# Fitting a minibinder to a winged helix-turn-helix regulator

The chemical problem at this site is a mixed surface. The target, a winged helix-turn-helix transcriptional regulator from a Lentisphaerota bacterium, presents mostly helices, with greasy side chains lying among amides and charges. A binder has to cover the first kind without leaving the others buried and unpaired. All structures and binding effects here are computed, and none has been tested experimentally.

Target sequence: MNKTTTTELEHTWQQVMRLADSFNKCGKSDLPSRIPLSQLRVVGVIYERHPHGVMLKEIASELNLTPGAISQTVDILVREKLVERTTSPADRRAILLRPTAMGLELKEQHIAEINNMMSKITQNIPAEDFAVFSKVLDTLQAEITELQRTKQMMDQ

Starting design: SPMRLLKAGLYYIVAAVSFKQAADIKRRAEERGEELTEEEEERVEQLEQTAVKAYDAAEIELYLDQ

Here is the predicted structure of the unmutated complex.
């Protein structure tokens, strides 16, 4: 492949955008909604910090929000028994948020549901087509690495 | 926003590829008639967590676009 035309790239980006809409519609029909999207960002940070736990202000900082902006969301998650408050062993004045057993079970179910949907979506992709796609990704990585190497040499 | 829609699409693709890679590791172990090695288990866990994180990021991008 000598060159990819501007028209081909524009078509590809439009395909990606249409794919986003299709995935979103598929998810609404095939994935039971267990965690409202307004809460999903907060839950994501809490789960990523498991088992250590995380303070409210740390969640707010990672999401670039104030603690007040997410306080109501945290209260809802605790009331729903998806998240619990505990005291820090290192500092008893520090309150940590972490998933409950029920919260972890729902996260595992969420993973399983997405996996099932993705299996259905990808089941008819032949291994050789996936191999071609992987080679495209390898080529892109090599080209980006070369650009970074050349830029670094020019800056020296 | 076209930018959020594009980001969502890319996140969905990452999710699909990561899940397929994890599934392929499991399938190859089944074809060998063996349990996953510890290294394979860690890789599968990493891929599945990457995939879920990417899928959720796509959903969030579309939510914030509304």
């Amino acid at each position: 492949m000598n060159k990819t035309t501007t028209t081909e790239l524009e078509h590809t980006w439009q395909q990606v955008m249409r794919l986003a809409d299709s995935f979103n519609k598929c998810g609404k029909s095939d994935l039971p909604s267990r965690i409202p999207l307004s809460q999903l960002r907060v839950v994501g940070v809490i789960y990523e910090r498991h088992p250590h736990g995380v303070m409210l202000k740390e969640i707010a900082s990672e999401l670039n929000l104030t603690p007040g902006a997410i306080s109501q969301t945290v209260d809802i998650l605790v009331r729903e028994k998806l998240v619990e408050r505990t005291t820090s062993p290192a500092d008893r004045r520090a309150i940590l948020l972490r998933p409950t057993a029920m919260g972890l079970e729902l996260k595992e179910q969420h993973i399983a549901e997405i996996n099932n949907m993705m299996s259905k979506i990808t089941q008819n992709i032949p291994a050789e087509d996936f191999a071609v796609f992987s080679k495209v990704l390898d080529t892109l990585q090599a080209e980006i690495t070369e650009l970074q190497r050349t830029k670094q040499m020019m800056d020296q | 926003s076209p930018m959020r829609l594009l980001k969502a699409g890319l996140y969905y693709i990452v999710a699909a590829v990561s899940f397929k890679q994890a599934a392929d590791i499991k399938r190859r172990a089944e074809e060998r008639g063996e349990e996953l090695t510890e290294e394979e288990e860690e890789r599968v866990e990493q891929l599945e967590q990457t995939a879920v994180k990417a899928y959720d990021a796509a959903e969030i991008e579309l939510y914030l676009d509304q």

The 66-residue binder meets the target with two helices. Every mutation is on the binder, and each candidate is built on the running best and compared with it.

## Candidate 1: Pro2 and Ala8

Tryptophan goes in place of Pro2 and phenylalanine in place of Ala8, both in the first helix. The original residues only graze the target's Met17 and Ala20, respectively.

Predicted affinity is much lower, and no reliable binding mode emerges. There may be too little room for the rings, though neither mutation can be blamed individually.

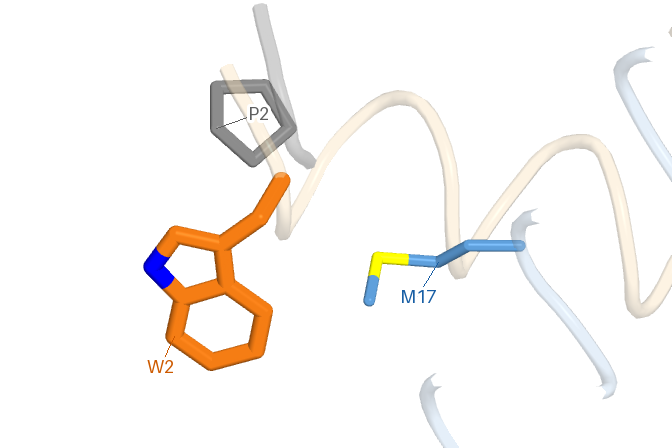
Tryptophan in place of Pro2 near the target's Met17, with the old side chain gray, the new one orange and the target blue. The close-ups each come from a single predicted structure, whose polar contacts are dashed; the text counts only contacts that most of the models share.

## Candidate 2: Tyr12

Next comes phenylalanine in place of Tyr12, a first-helix residue resting on the target's Ala20 and Phe23.

This lowers predicted affinity. Phenylalanine keeps the same partners, and the binder's Ile13 even picks up the target's Phe133. The missing hydroxyl evidently matters to the prediction, but the contacts do not show why.

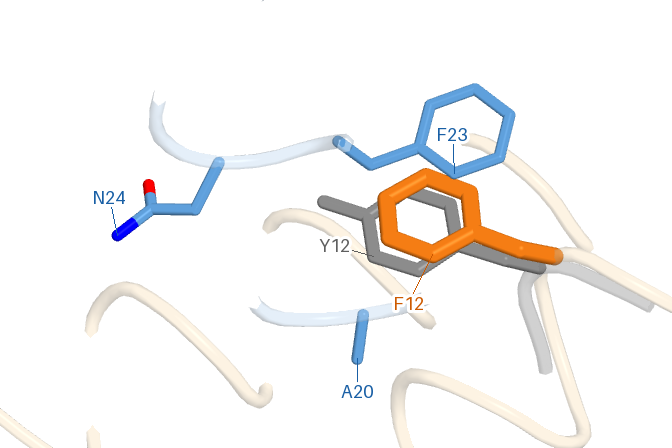
Phenylalanine in place of Tyr12, with the target's Ala20, Phe23 and Asn24.

## Candidate 3: Gly9

This candidate has leucine in place of Gly9, where the first helix brushes the target's Val16 and Ala20.

Predicted affinity falls sharply, and the binder cannot be placed with confidence. Having no side chain, glycine lets helices approach closely, and leucine probably props them apart. A residue with little contact is not necessarily beside an empty pocket.

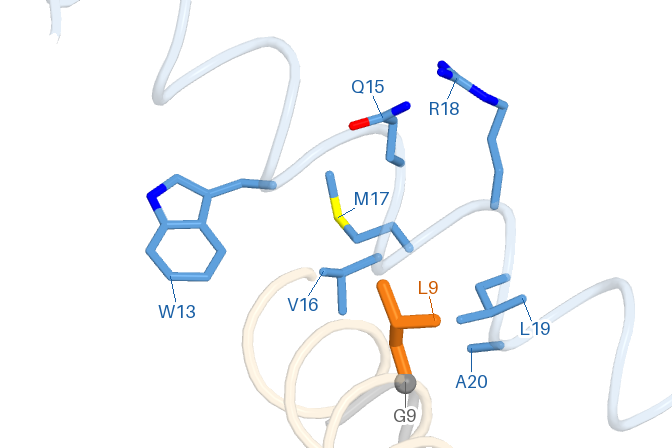
Leucine in place of Gly9, overlaid on the earlier design's pose near the target's Val16, Met17 and Ala20.

## Candidate 4: Tyr12

Here we have tryptophan in place of Tyr12, the ring lying against the target's Ala20 and Phe23.

The result is lower predicted affinity. Tryptophan keeps the target's Phe23 but trades Ala20 for Met118, while the binder's Ile13 and Tyr55 gain the target's Phe133 and Phe23, respectively. The larger ring seems to sit differently, and the added packing brings no net benefit.

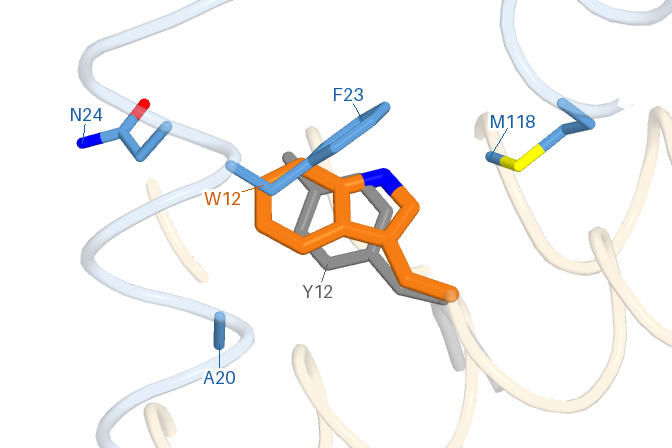
Tryptophan in place of Tyr12, with the target's Ala20, Phe23, Asn24 and Met118.

## Candidate 5: Val52

In the second helix, histidine goes in place of Val52, which sits against the target's Ile111.

Predicted affinity is far lower, with no dependable model of the complex. Valine is a compact, nonpolar match for isoleucine. Histidine probably brings both excess bulk and ring nitrogens that are costly to bury.

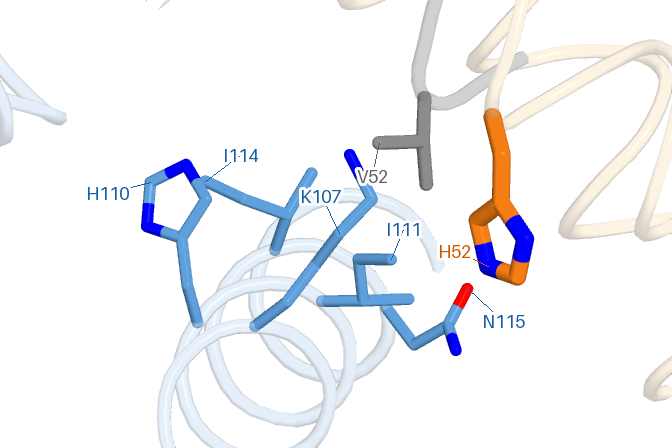
Histidine in place of Val52, with the target's His110, Ile111, Ile114 and Asn115.

## Candidate 6: Tyr55

The mutation is glutamine in place of Tyr55. This second-helix ring spans the target's Leu31, Ile114, Met117 and Met118.

A large drop in predicted affinity follows, and the binding geometry becomes uncertain. A slim, polar amide is presumably a poor substitute for a broad ring on so greasy a patch. The starting design remains the running best.

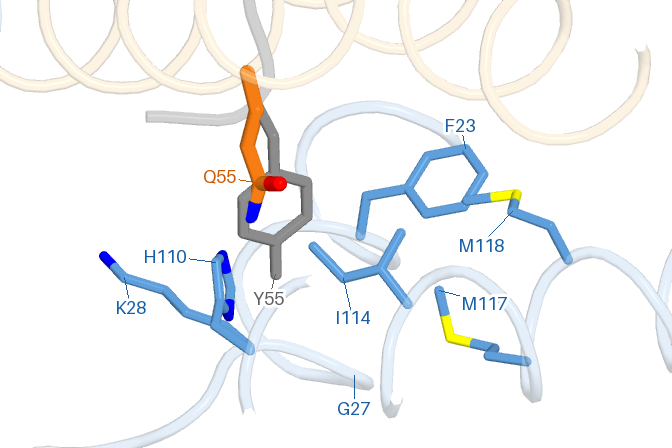
Glutamine in place of Tyr55, with the target's Phe23, Ile114, Met117 and Met118.

## Candidate 7: Leu5

Now arginine goes in place of Leu5, which lies early in the first helix against the target's Met17 and Ala20.

Predicted affinity is higher, making this the running best. Arginine still packs on the target's Met17 and adds a salt bridge to Asp21. It likely suits this boundary because its hydrocarbon stem covers methionine while its tip pairs with the acid. The binder's Ile13 also gains the target's Phe133, but that happened in the less favorable Tyr12 variants too.

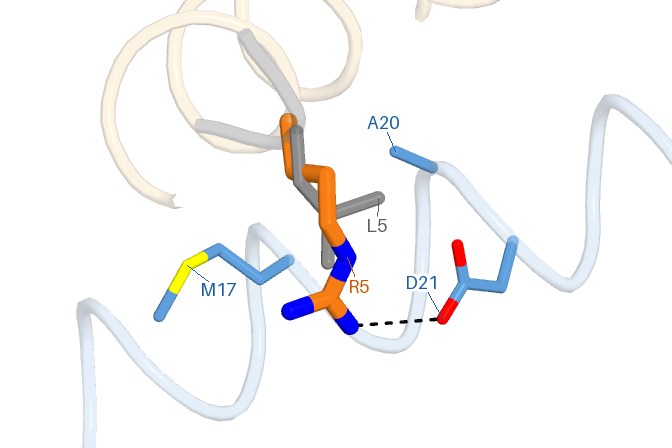
Arginine in place of Leu5, with the target's Met17, Ala20 and Asp21.

## Candidate 8: Phe19

With Arg5 carried forward, this candidate has leucine in place of Phe19. That first-helix ring contacts the target's Ile114, Asn115 and Met118.

Predicted affinity comes out lower. Leucine touches the same residues, so the contacts offer no clear explanation. It may cover less surface while still offering the asparagine no polar partner.

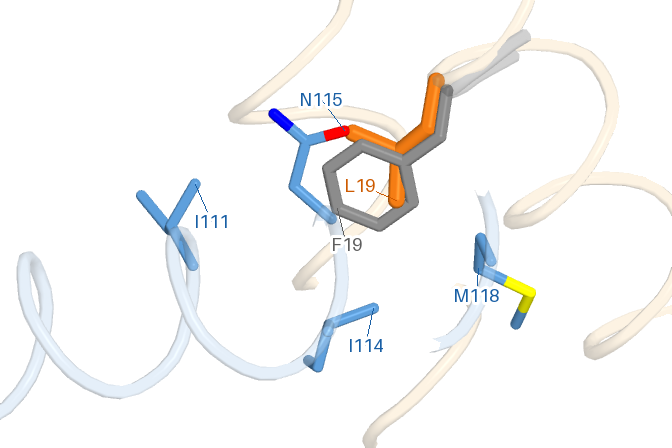
Leucine in place of Phe19, with the target's Ile111, Ile114, Asn115 and Met118.

## Candidate 9: Ala8

Valine goes in place of Ala8, whose methyl group only skims the target's Ala20.

The candidate has lower predicted affinity, although valine now packs against that alanine. Its branched side chain is less comfortable in a helix and may crowd a close approach. Phenylalanine here, in candidate 1, is also consistent with a preference for something small.

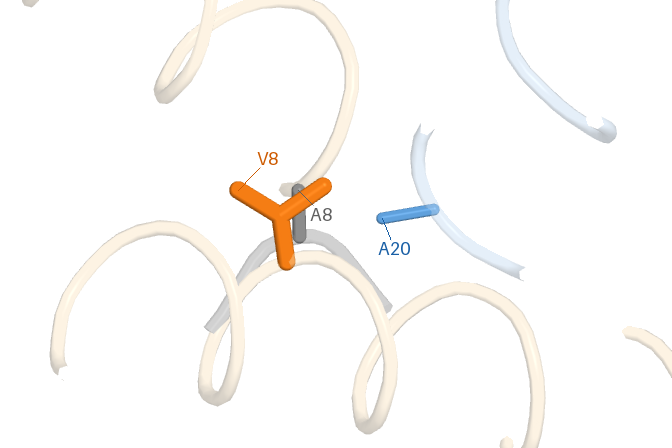
Valine in place of Ala8, beside the target's Ala20.

## Candidate 10: Gly9 and Tyr12

This pair is alanine in place of Gly9 and histidine in place of Tyr12. Glycine lightly touches the target's Val16 and Ala20, and in the running best tyrosine lies on the target's Ala20, Phe23 and Asn24.

Predicted affinity is much lower, and no convincing complex forms in the model. Even a methyl may crowd position 9, or histidine may be too small and polar for position 12. The pair cannot tell us which.

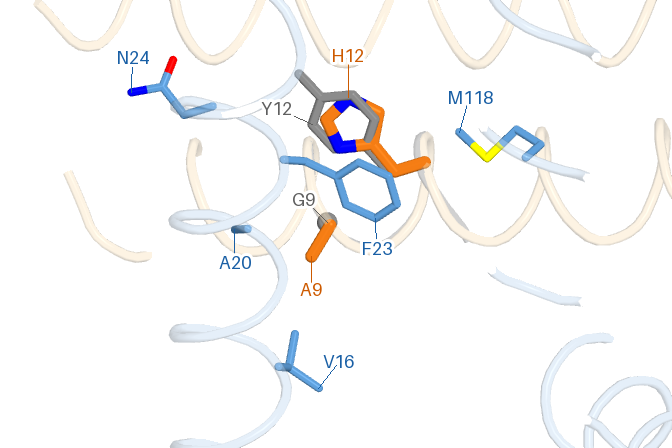
Histidine in place of Tyr12 and alanine in place of Gly9, with the target's Val16, Ala20, Phe23 and Asn24.

## Candidate 11: Glu59 and Ile60

The second helix receives lysine in place of Glu59 and leucine in place of Ile60. The glutamate hydrogen-bonds to the target's Asn24, and the isoleucine rests on the target's Leu40 and Arg41.

Together they lower predicted affinity. Lysine loses the hydrogen bond and merely brushes the target's Asn24, Gly27, Asp30 and Leu37. Leucine keeps the target's Arg41 but shifts from Leu40 to Leu37, and the binder's Tyr55 loses the target's Leu31. Any of these losses could contribute.

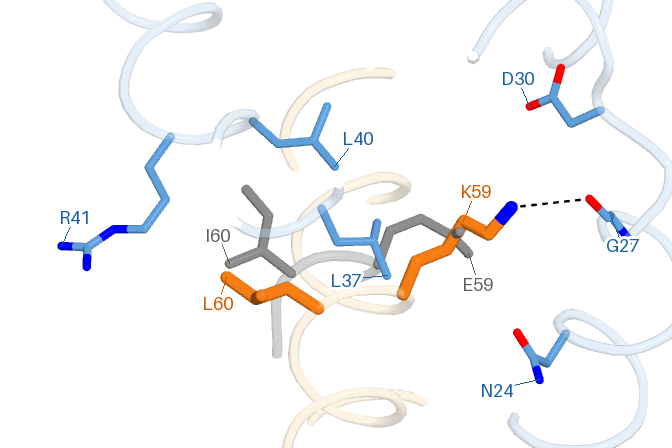
Lysine in place of Glu59 and leucine in place of Ile60, with the target's Asn24, Asp30, Leu37, Leu40 and Arg41.

## Candidate 12: Lys20

Here arginine goes in place of Lys20, a first-helix residue lying along the target's Thr122 and Phe130.

Predicted affinity is higher, and Arg20 joins Arg5 in the running best. Arginine keeps the target's Phe130 and hydrogen-bonds to the backbone of Thr122 and Ile125, where a helix gives way to a loop. The binder's Phe19 also gains the target's Ile111. Since the charge is unchanged, the likely advantage is arginine's flat, branched tip, which can reach neighboring carbonyls simultaneously.

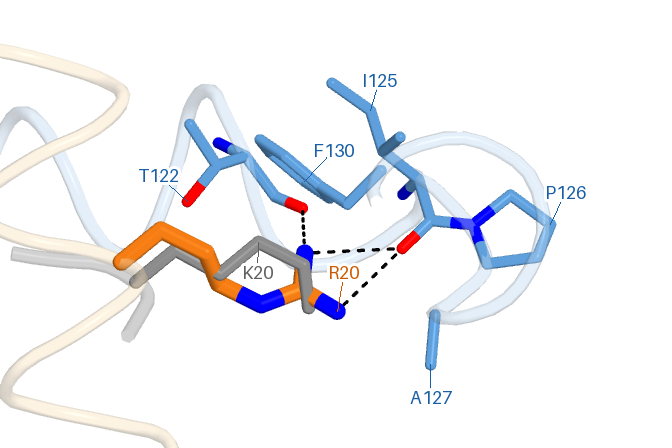
Arginine in place of Lys20, with the target's Thr122, Ile125 and Phe130.

## Candidate 13: Arg5 and Phe19

Leucine returns in place of Arg5, alongside lysine in place of Phe19. The arginine touches the target's Met17 and pairs with Asp21, while the ring covers the target's Ile111, Ile114, Asn115 and Met118.

Predicted affinity drops steeply, leaving no trustworthy pose. Leucine cannot make the salt bridge, but earlier designs docked with it. That casts suspicion on lysine's charge in a largely nonpolar patch, although lysine is not tested alone.

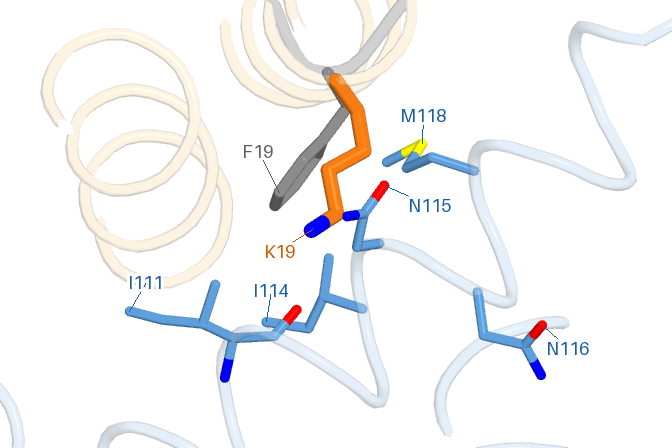
Lysine in place of Phe19, overlaid on the earlier design's pose with the target's Ile111, Ile114, Asn115 and Met118.

## Candidate 14: Glu48 and Leu62

This candidate has glutamine in place of the binder's Glu48 and phenylalanine in place of Leu62, both in the second helix. They originally hydrogen-bond to the target's Asn115 and lean on its Asn24, respectively.

Predicted affinity is essentially unchanged, so neither is kept. Glutamine makes only glancing contact with the target's Asn115, while phenylalanine spreads over its Ala20, Asp21 and Asn24. The binder's Arg5 also gains the target's Ala20. Added packing may offset the lost hydrogen bond, or both may matter little.

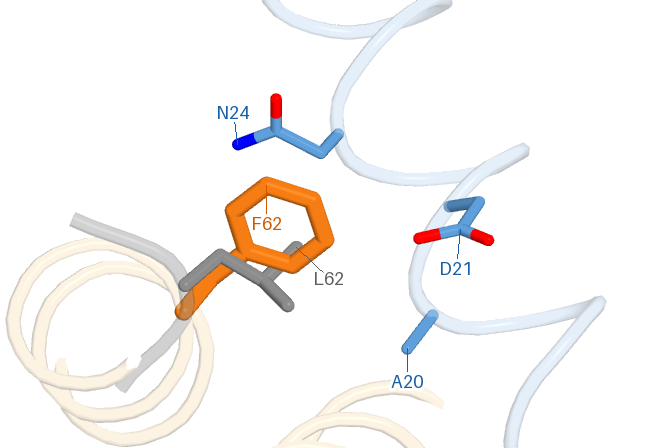
Phenylalanine in place of Leu62, with the target's Ala20, Asp21 and Asn24.

## Candidate 15: Tyr12

Phenylalanine in place of Tyr12 is tried again, now with Arg5 and Arg20 present. The tyrosine contacts the target's Ala20, Phe23 and Asn24.

Once more, predicted affinity is lower. Phenylalanine keeps the target's Ala20 and Phe23 but loses Asn24, and the binder's Glu59 loses its hydrogen bond to that asparagine. The hydroxyl may help organize this polar corner, which would fit tyrosine outperforming tryptophan too.

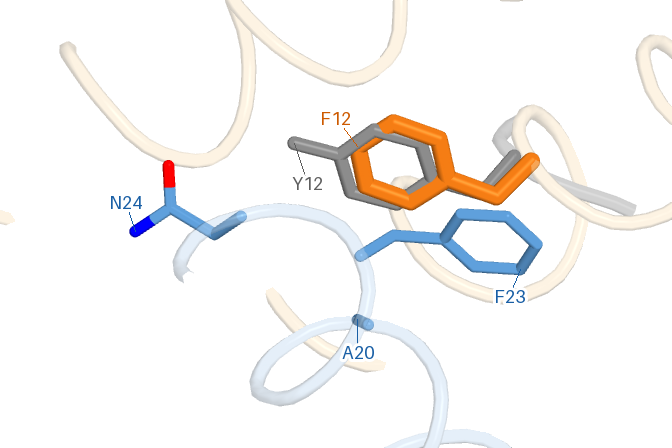
Phenylalanine in place of Tyr12, beside the target's Ala20, Phe23 and Asn24.

## Candidate 16: Phe19 and Leu64

Serine goes in place of Phe19 and tyrosine in place of Leu64. The phenylalanine covers the target's Ile111, Ile114, Asn115 and Met118, while the leucine, late in the second helix, has no consistent target contact.

Predicted affinity is higher, and both mutations are kept. Serine hydrogen-bonds to the side chain and backbone of the target's Asn115 and still touches Met118. Tyrosine packs against the target's Arg41 and hydrogen-bonds to it. The binder's Glu48 also settles against the target's Asn115 with a backbone hydrogen bond, and the binder's Val52 gains the target's Ile114.

A small hydroxyl side chain may satisfy the asparagine in a way leucine or lysine cannot. The gain could equally come from Tyr64, since the two are only tried together.

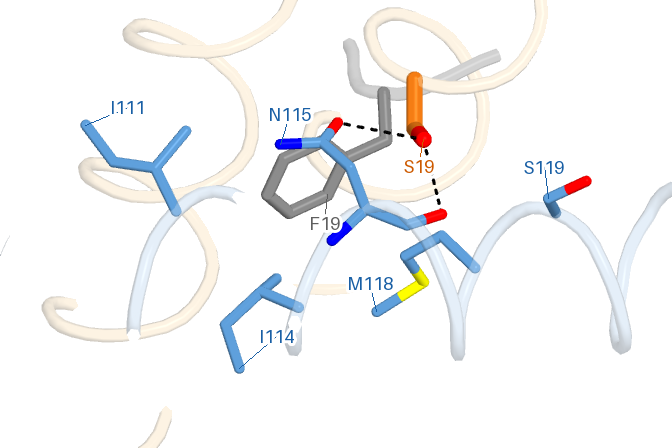
Serine in place of Phe19, with the target's Ile111, Ile114, Asn115, Met118 and Ser119.

## The best design and what this target wants

Candidate 16 is the overall best, differing from the start by Arg5, Ser19, Arg20 and Tyr64. Its interface is modeled with confidence, and its predicted affinity is much higher than the starting design's.

Final design: SPMRRLKAGLYYIVAAVSSRQAADIKRRAEERGEELTEEEEERVEQLEQTAVKAYDAAEIELYYDQ

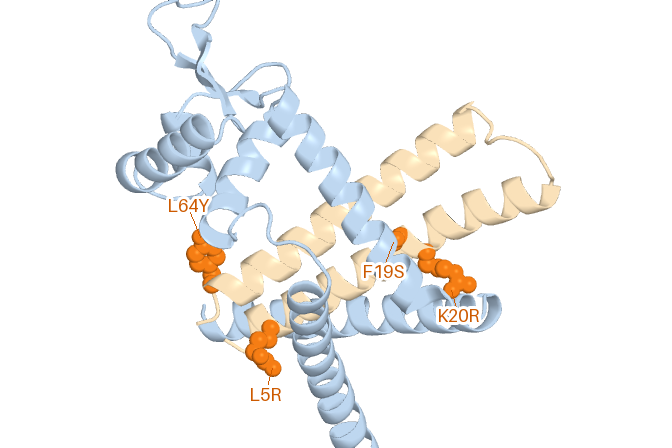
The final complex, with the target pale blue, the binder pale orange and the side chains that differ from the start as orange spheres.

The predictions favor a well-fitted nonpolar center. On the binder, that means a broad ring like Tyr55 over the target's Leu31, Ile114, Met117 and Met118, compact Val52 against the target's Ile111, and tyrosine at position 12 by the target's Phe23 and Asn24. The binder's Leu6, Leu10, Ile13 and Val17 add packing, though none is varied.

Around that center, they favor specific polar partners. The best-supported are the binder's Arg5 for the target's Asp21 and the binder's Arg20 for the target's backbone at Thr122 and Ile125, each helpful as a lone mutation. The binder's Ser19 and Tyr64, facing the target's Asn115 and Arg41, are supported only as a pair. The binder's Glu59 and Ile60 also look worth keeping.

The predictions argue against extra bulk at binder positions 8 and 9, histidine at 52, glutamine at 55, other rings at 12, and leucine or probably lysine at 19. On this surface, they favor matching the local shape and hydrogen-bonding needs over simply enlarging side chains.